# Substitutions in a minibinder against a family I36 peptidase inhibitor

The surface this binder covers runs from the target's N-terminal strand, along a helix rich in alanine and leucine, to a patch of loops and strand edges. The target belongs to peptidase inhibitor family I36, and the minibinder has 67 residues, forming two helices and four strands.

Target sequence: MFIPRTKIRGAATAAAMAATLIGLGAGTAGAADWPPLQEGGYLYAGSNGSGTVTAVDLDDLGTCHTPSRASLSIQIVSGSRSVVVYSGAGCTGASWASGSLAQSNLPWAALSYRVVPA

Starting binder: QKMTKLEIAKYAQEQGFDKFGQNKNGIYLFIKEEDNVAYILDEDGDLYEYEADSEEFEELVKEFFKQ

Backbone model:
């Protein structure tokens, strides 16, 4: 465990989160060119949510999918689903799990994925 | 009042966080690489600030996104 630079707030309510992020974010949007977030899981062929999109069926638990095009980034907003992406086809190789909410470029090109409970 | 997960995510995107997520324990991670700053919001609602480019934080991020 490492020591954080600072603790900013004690036990904050969910209602206080917007005020906290406003103070920390300093106003204008800087997450250039990501698509607007929406419910669902989306894998993108390019960085920062760019390129061809693969809409993930979040109800298809456990099935390995190997799309014809690799993915470099992800957005997911779900209640209880996670997308696990893999560096190899057929859900082989290194893995990375989104959890039920994520916006991130992937650490490597993802060739395959499956949906699991979050 | 409780914000939905979608509202939190949209807000983080609007505030310029380029990488963010919530793990299976309900802990949020927000990263703004331009400013070299990151935040963790734990399940008790406590908010912690980190330097985003430290080697120790990079390992924390890898653990955050493990299955």
């Amino acid at each position: 465990m490492f020591i954080p630079r600072t603790k900013i707030r004690g036990a904050a309510t969910a209602a206080a989160m917007a005020a906290t992020l406003i103070g920390l974010g300093a106003g204008t949007a800087g997450a250039a060119d990501w698509p607007p977030l929406q419910e669902g899981g989306y894998l993108y062929a390019g960085s920062n949510g760019s390129g061809t999109v693969t809409a993930v069926d979040l109800d298809d638990l456990g099935t390995c999918h190997t799309p014809s095009r690799a993915s470099l980034s992800i957005q997911i907003v779900s209640g209880s689903r996670s997308v696990v992406v893999y560096s190899g086809a057929g859900c082989t190789g290194a893995s990375w799990a989104s959890g039920s909410l994520a916006q991130s470029n992937l650490p490597w090109a993802a060739l395959s994925y499956r949906v699991v409970p979050a | 009042q409780k914000m939905t997960k979608l509202e939190i995510a949209k807000y983080a995107q609007e505030q310029g966080f380029d990488k963010f997520g919530q793990n299976k324990n309900g802990i949020y991670l927000f990263i703004k690489e331009e400013d070299n700053v990151a935040y963790i919001l734990d399940e008790d609602g406590d908010l912690y600030e980190y330097e985003a480019d430290s080697e120790e934080f990079e390992e924390l991020v890898k653990e955050f996104f493990k299955q």

All structures here are computed, so every effect on binding is a prediction rather than a measurement. Each variant is made from, and compared with, the best design so far, called the parent.

## D18M/G21A/Y39I/E56W

In the binder's first strand, D18 grazes target W34 and Q103, and G21 grazes L101 and A102. Third-strand Y39 rests on target I8 and L24, and second-helix E56 on F2. Is the interaction likely to be reinforced by D18M/G21A/Y39I/E56W?

Yes, it is likely reinforced, and this variant becomes the parent. M18 lies against target W34 and forms a backbone hydrogen bond to Q103, while A21 meets A102. I39 retains target L24, and W56 retains F2. Added nonpolar contact may help, though no substitution is tested alone.

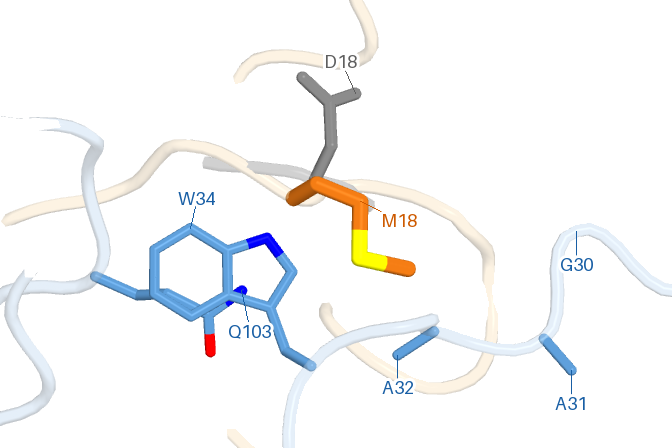
Binder D18M near target W34 and Q103, with the old side chain gray, the new one orange and target residues blue. Throughout, dashed lines are the polar contacts of just the one model drawn; the discussion ignores those that don't recur across predictions.

## A12S/F17S/E51V/F65H

Binder A12 skims target L21, loop residue F17 presses against it, and E51 brushes target R5. Near the binder's C-terminus, F65 contacts target S104 and makes a backbone hydrogen bond to W96. Is predicted binding lower or higher after A12S/F17S/E51V/F65H?

Much lower, and no reliable bound arrangement emerges. Serines are plausibly poor partners for the target's hydrophobic L21, but the other substitutions may contribute.

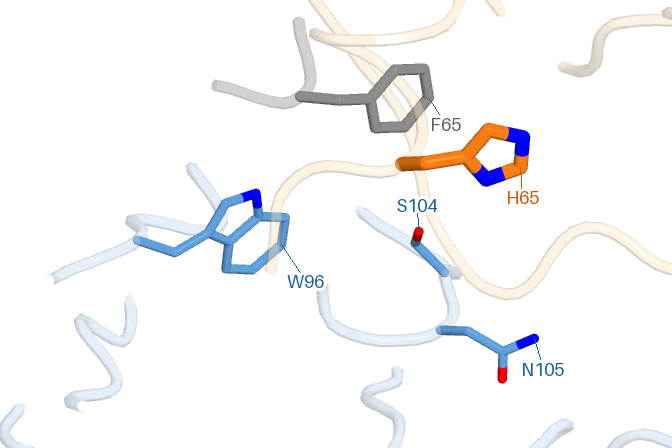
Binder F65H, overlaid on the parent's pose, beside target W96, S104 and N105.

## Q1N/K5W

Binder Q1 lightly touches target A12, T13 and A14. In the first helix, K5 lies on target L101 and hydrogen-bonds to S100 and the S78 backbone. Is this binder improved by Q1N/K5W?

It appears not; predicted binding worsens sharply, and the binder cannot be placed with confidence. A rigid, bulky indole may not suit a site that accommodates slender, flexible lysine.

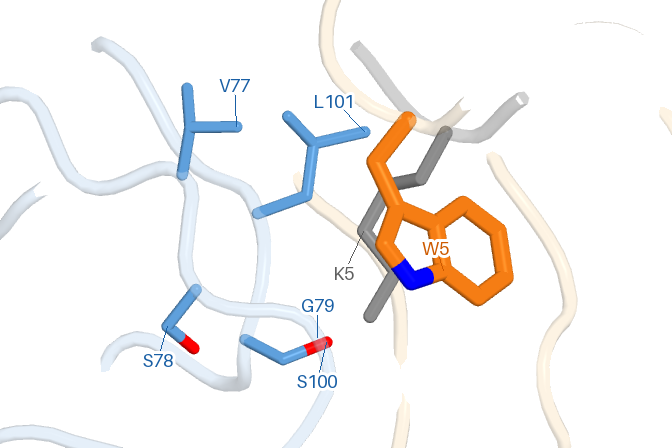
Binder K5W among target S78, S100 and L101.

## G16N/W56E

Binder loop residue G16 has no lasting target contact, while W56 rests on target F2. Is G16N/W56E likely to reinforce the interaction?

No, it likely undermines it severely. N16 reaches target A31, but E56 only grazes I3, P4 and R5, and binder G45 loses its backbone bonds to target G10 and A11. Losing aromatic packing or glycine's backbone freedom could be responsible.

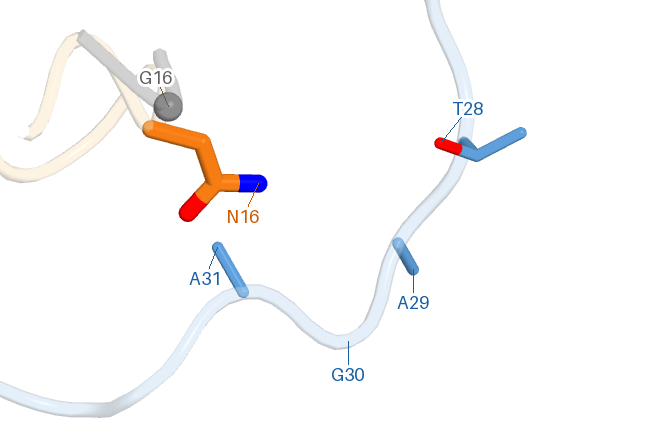
Binder G16N beside target residues T28 through A31.

## Q1E/K10P/Y48F/Y50E

Binder Q1 skims target A12 through A14, and K10 contacts L37. In the fourth strand, Y48 contacts target P4 and hydrogen-bonds to K7, while Y50 covers I3 and P4. Is modelled binding lower or higher after Q1E/K10P/Y48F/Y50E?

Far lower, and the binder shifts position. P10 still meets target L37, and F48 contacts R5 and pairs with the I8 backbone, but binder E1 and E50 lack steady partners. Proline may distort the first helix, and glutamate probably replaces the tyrosine's packing poorly.

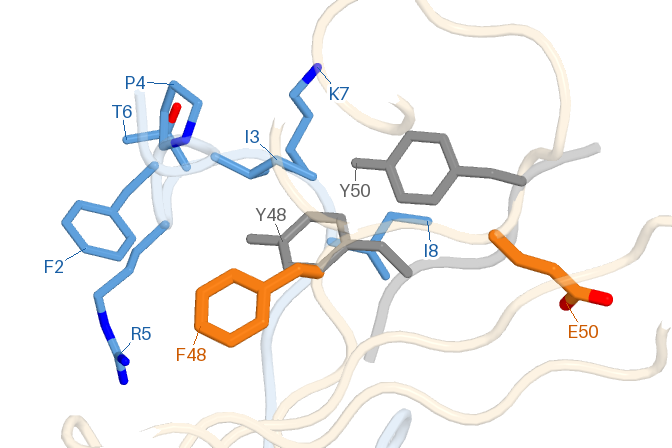
Binder Y48F/Y50E along target residues F2 through I8.

## K5A/F17Q

Binder K5 engages target S78, S100 and L101, and F17 covers target L21. Does K5A/F17Q improve this binder?

Apparently not; computed binding falls steeply, leaving no dependable pose. Alanine lacks lysine's reach and amino group, and glutamine offers a polar amide to a leucine, so either could matter.

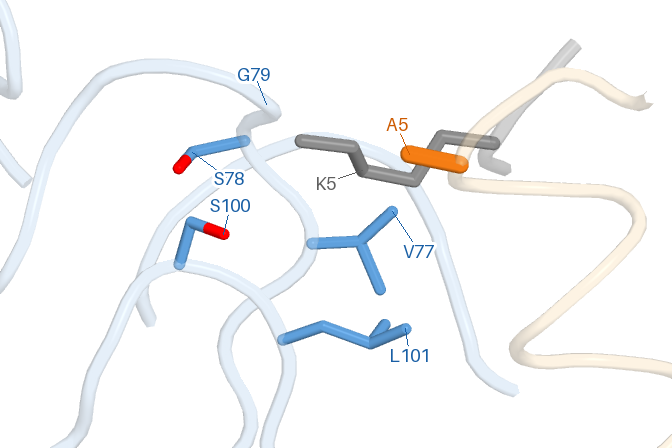
Binder K5A facing target S78, S100 and L101.

## F20V/F65Y

First-strand F20 of the binder sits among target L37, A102 and Q103, pairing with the Q103 backbone. Binder F65 engages target W96 and S104. Is the interaction likely to be reinforced by F20V/F65Y?

No, it is likely much weakened, and the bound arrangement is uncertain. Valine suits a strand but may be too short to span this patch. An effect of the added tyrosine hydroxyl cannot be excluded.

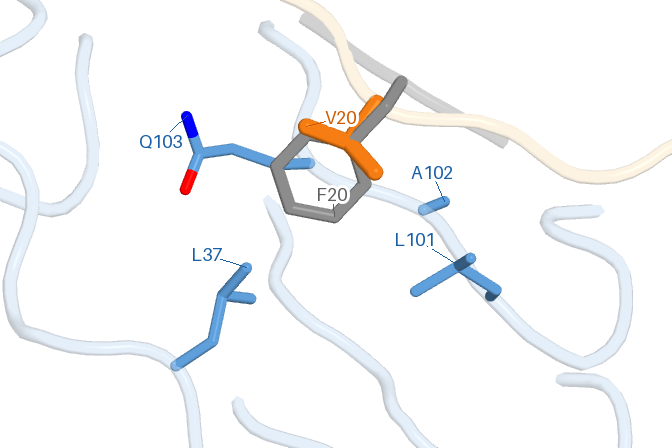
Binder F20V with target L37, L101, A102 and Q103.

## K5Y/F17A/L47N/Y50F

In the binder's fourth strand, L47 pairs with the backbone of target I8 and touches A11 and T20, while Y50 covers I3 and P4. Binder K5 engages target S78, S100 and L101, and F17 meets L21. Is binding expected to be lower or higher after K5Y/F17A/L47N/Y50F?

Much lower, with no convincing pose. F17A and L47N both remove hydrophobic surface facing the target helix, a plausible cost alongside the loss of the lysine.

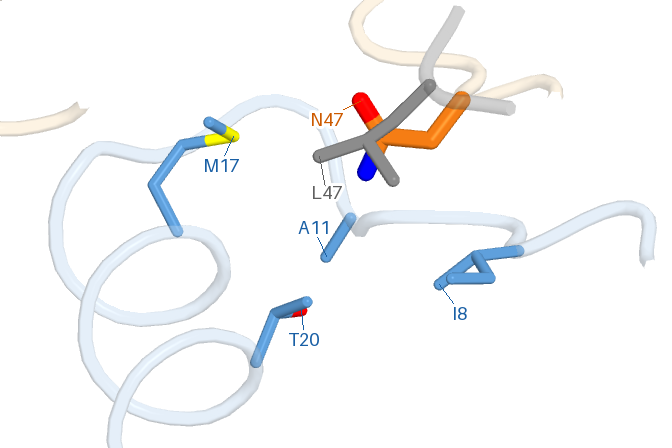
Binder L47N amid target I8, A11, M17 and T20.

## L6V/A21S

From the binder's first helix, L6 nestles against target L37, Q38 and V77, while binder A21 contacts target A102. Is this binder improved by L6V/A21S?

It appears not; predicted binding is far worse. V6 reaches only target V77, and S21 makes just glancing contacts. Binder K5 and Q22 also lose hydrogen bonds to the target, suggesting that a shorter or more polar side chain here loosens its neighbours.

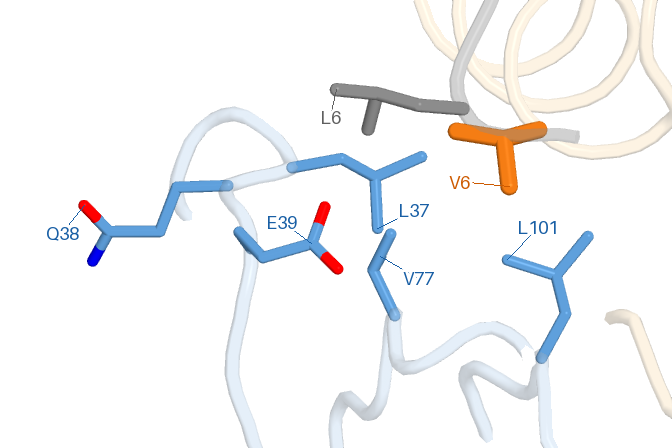
Binder L6V near target L37, Q38 and V77.

## Q22R/Y48D

Binder Q22, in the first strand, lies against target L101 and pairs with its backbone. Binder Y48 engages target P4 and K7. Is Q22R/Y48D likely to strengthen the interaction?

No, it likely undermines it greatly. R22 preserves the contacts with target L101, whereas D48 merely brushes T6 and K7, and binder G45 and D46 lose contacts too. The missing ring is the likelier cause, even though aspartate brings a negative charge near a target lysine.

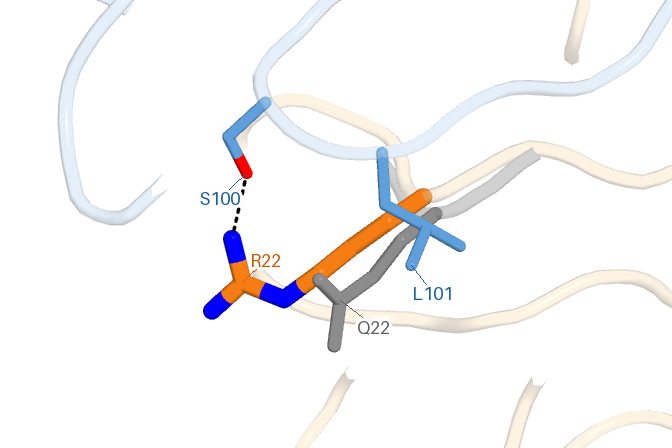
Binder Q22R beside target S100 and L101.

## K19I/K32P

Binder K19 grazes target Q103 and S104, and second-strand K32 grazes G25. Is predicted binding lower or higher after K19I/K32P?

Lower. I19 settles on target S104, but P32 has no steady partner, and binder L6 loses target L37 and Q38. Proline lacks a backbone amide hydrogen and may disturb the binder's sheet.

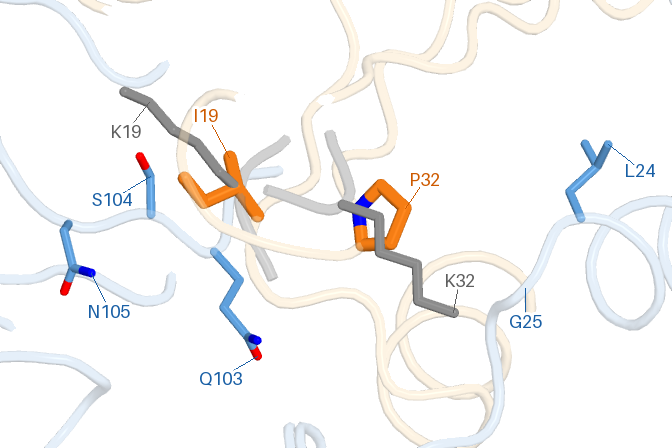
Binder K19I/K32P with target L24, G25, Q103 and S104.

## K5F/I39T

Binder K5 hydrogen-bonds to target S78 and S100 while lying on L101, and I39 contacts target L24. Does K5F/I39T make a better binder?

It seems not; modelled binding drops sharply and no trustworthy pose remains. Phenylalanine cannot supply lysine's polar contacts, and threonine offers leucine less hydrophobic surface. Every replacement of binder K5 accompanies an uncertain pose, which implicates the position without isolating it.

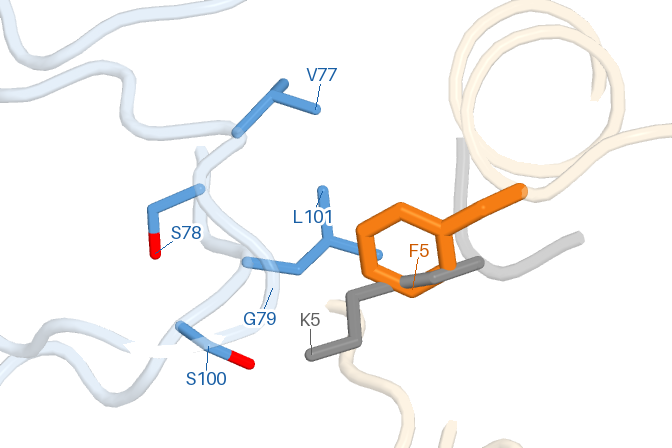
Binder K5F next to target S78, S100 and L101.

## Q13K/L41Q/E49Q/Y50K

Binder Q13 touches target L37 and hydrogen-bonds to Q103 and the P35 backbone, while L41 skims A11, A12 and M17. Binder E49 pairs with the backbone of target R5 and T6, and Y50 covers I3 and P4. Is the interaction likely to be reinforced by Q13K/L41Q/E49Q/Y50K?

No, it is likely heavily undermined, with the binder's placement unresolved. A more positive fourth strand may repel target R5 and K7, and lysine cannot accept hydrogen bonds as the glutamine side chain can.

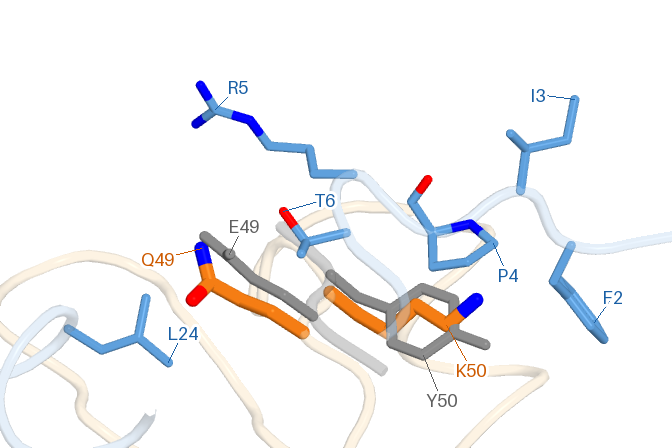
Binder E49Q/Y50K, overlaid on the parent's pose, near target I3, P4, R5 and T6.

## L6F/K19Y/Q22K/W56E

Binder L6 contacts target L37, Q38 and V77, and K19 brushes Q103 and S104. Binder Q22 pairs with target L101, and W56 rests on F2. Is computed binding lower or higher after L6F/K19Y/Q22K/W56E?

Far lower. Yet F6 and K22 keep the same partners, Y19 adds hydrogen bonds to target N48 and N105, and E56 meets I3. These contacts do not readily explain the drop, although both variants carrying W56E lose its packing against target F2.

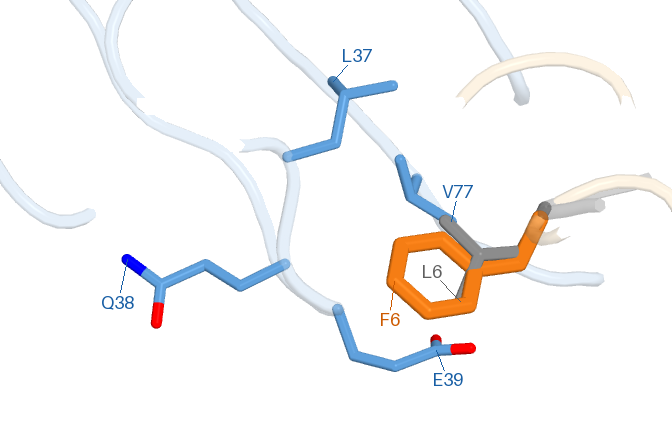
Binder L6F beside target L37, Q38 and V77.

## L41F/E49R

Third-strand L41 of the binder skims target A11, A12 and M17. Binder E49 pairs with the backbone of target R5 and T6, also lying against R5 and hydrogen-bonding to T6. Is this binder improved by L41F/E49R?

It appears not; predicted binding worsens greatly. F41 meets target M17, while R49 keeps the T6 backbone pairing but leaves R5 for L24. Repulsion between the arginines is a plausible reason.

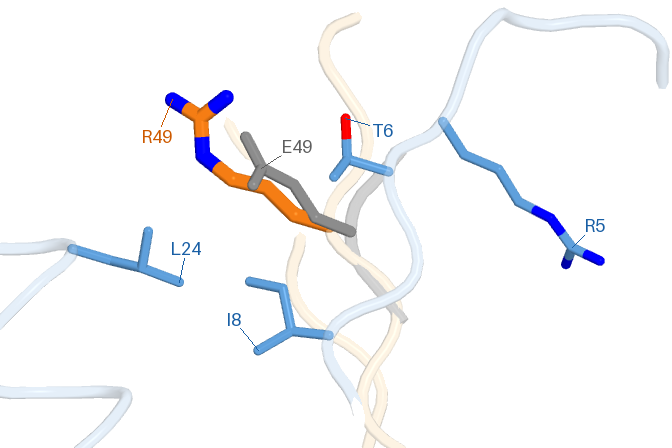
Binder E49R among target R5, T6, I8 and L24.

## K10Q/F17Y/K19A/K32Y

Binder K10 contacts target L37, and F17 contacts L21. Binder K19 lightly touches target Q103 and S104, as K32 does G25. Is K10Q/F17Y/K19A/K32Y likely to reinforce the interaction?

No, it likely weakens it severely. Y17 hydrogen-bonds to the backbone of target L21, Y32 covers G25 through G27, and A19 meets S104. However, Q10 only grazes target L37, and binder M18 and F20 lose contacts. Losses along the binder's first strand may outweigh the gains.

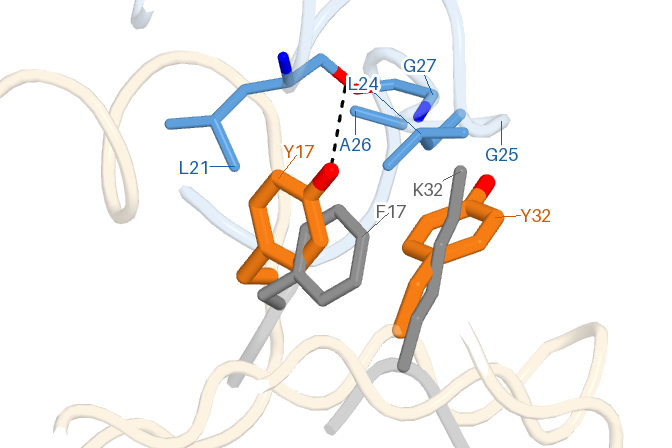
Binder F17Y/K32Y near target L21 and L24 through G27.

## K2D/K66P

Near the binder's ends, K2 brushes target A12 and K66 has no steady partner. Is predicted binding lower or higher after K2D/K66P?

Higher, and this variant becomes the parent. P66 nestles against target W96, P107 and W108, while D2 only skims A12 and A14. Binder Q22 gains backbone pairing with target S98, though M18 loses W34, A21 loses A102 and K5 loses its S78 bond. Proline stacks well against aromatic rings and may steady the tail, but a contribution from K2D remains possible.

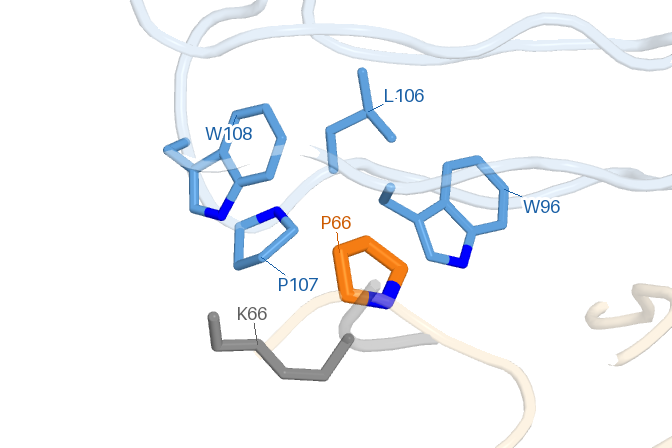
Binder K66P with target W96, L106, P107 and W108.

## M18R/K32R

In this parent, binder M18 makes a backbone hydrogen bond to target Q103, and K32 bonds to T28 and the L24 backbone. Is this binder improved by M18R/K32R?

It appears not; predicted binding is essentially unchanged, and the parent stays. R18 keeps target Q103 and adds W34, while R32 keeps its L24 bond and trades T28 for packing against L24. The retained bonds involve backbone atoms, which may explain the tolerance.

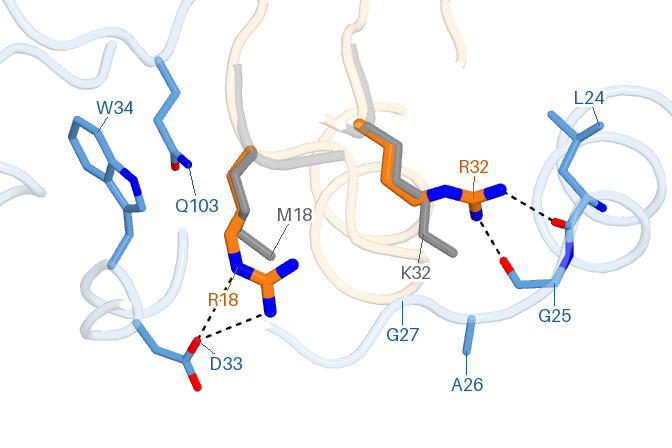
Binder M18R/K32R near target L24, W34 and Q103.

## The resulting design

The best design carries K2D/D18M/G21A/Y39I/E56W/K66P. It is predicted to bind far better than the starting binder, and its interface is modelled with confidence.

Final binder: QDMTKLEIAKYAQEQGFMKFAQNKNGIYLFIKEEDNVAIILDEDGDLYEYEADSEWFEELVKEFFPQ

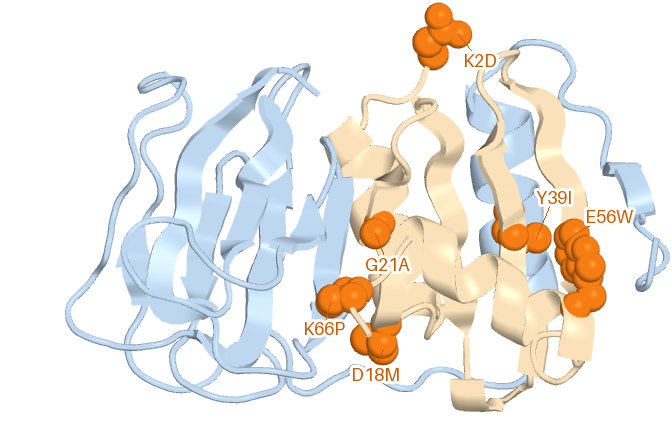
The whole final complex, with the target pale blue, the binder pale orange and side chains that differ from the start as orange spheres.

## What this target wants from a binder

The predictions favor broad hydrophobic contact framed by backbone pairing, though each positional preference is inferred from combined substitutions. Binder L6 and F20 supply large nonpolar side chains around target L37, with Q13 hydrogen-bonding nearby and a flexible K5 lying on target L101. Binder F17, I39 and L47 provide nonpolar cover for the target helix.

Along the target's N-terminal segment, the predictions favor backbone pairing through binder L47 and E49, an acidic side chain at 49, and aromatic rings at 48, 50 and 56. Proline at binder position 66 appears to suit target W96 and W108, while positions 18 and 32 tolerate arginine.

The predictions argue against replacing binder K5, shrinking its buried hydrophobic residues or making them polar, placing positive charge opposite target R5, and putting proline within a helix or strand. Extra contacts at the rim appear to be worth little when the central ones loosen.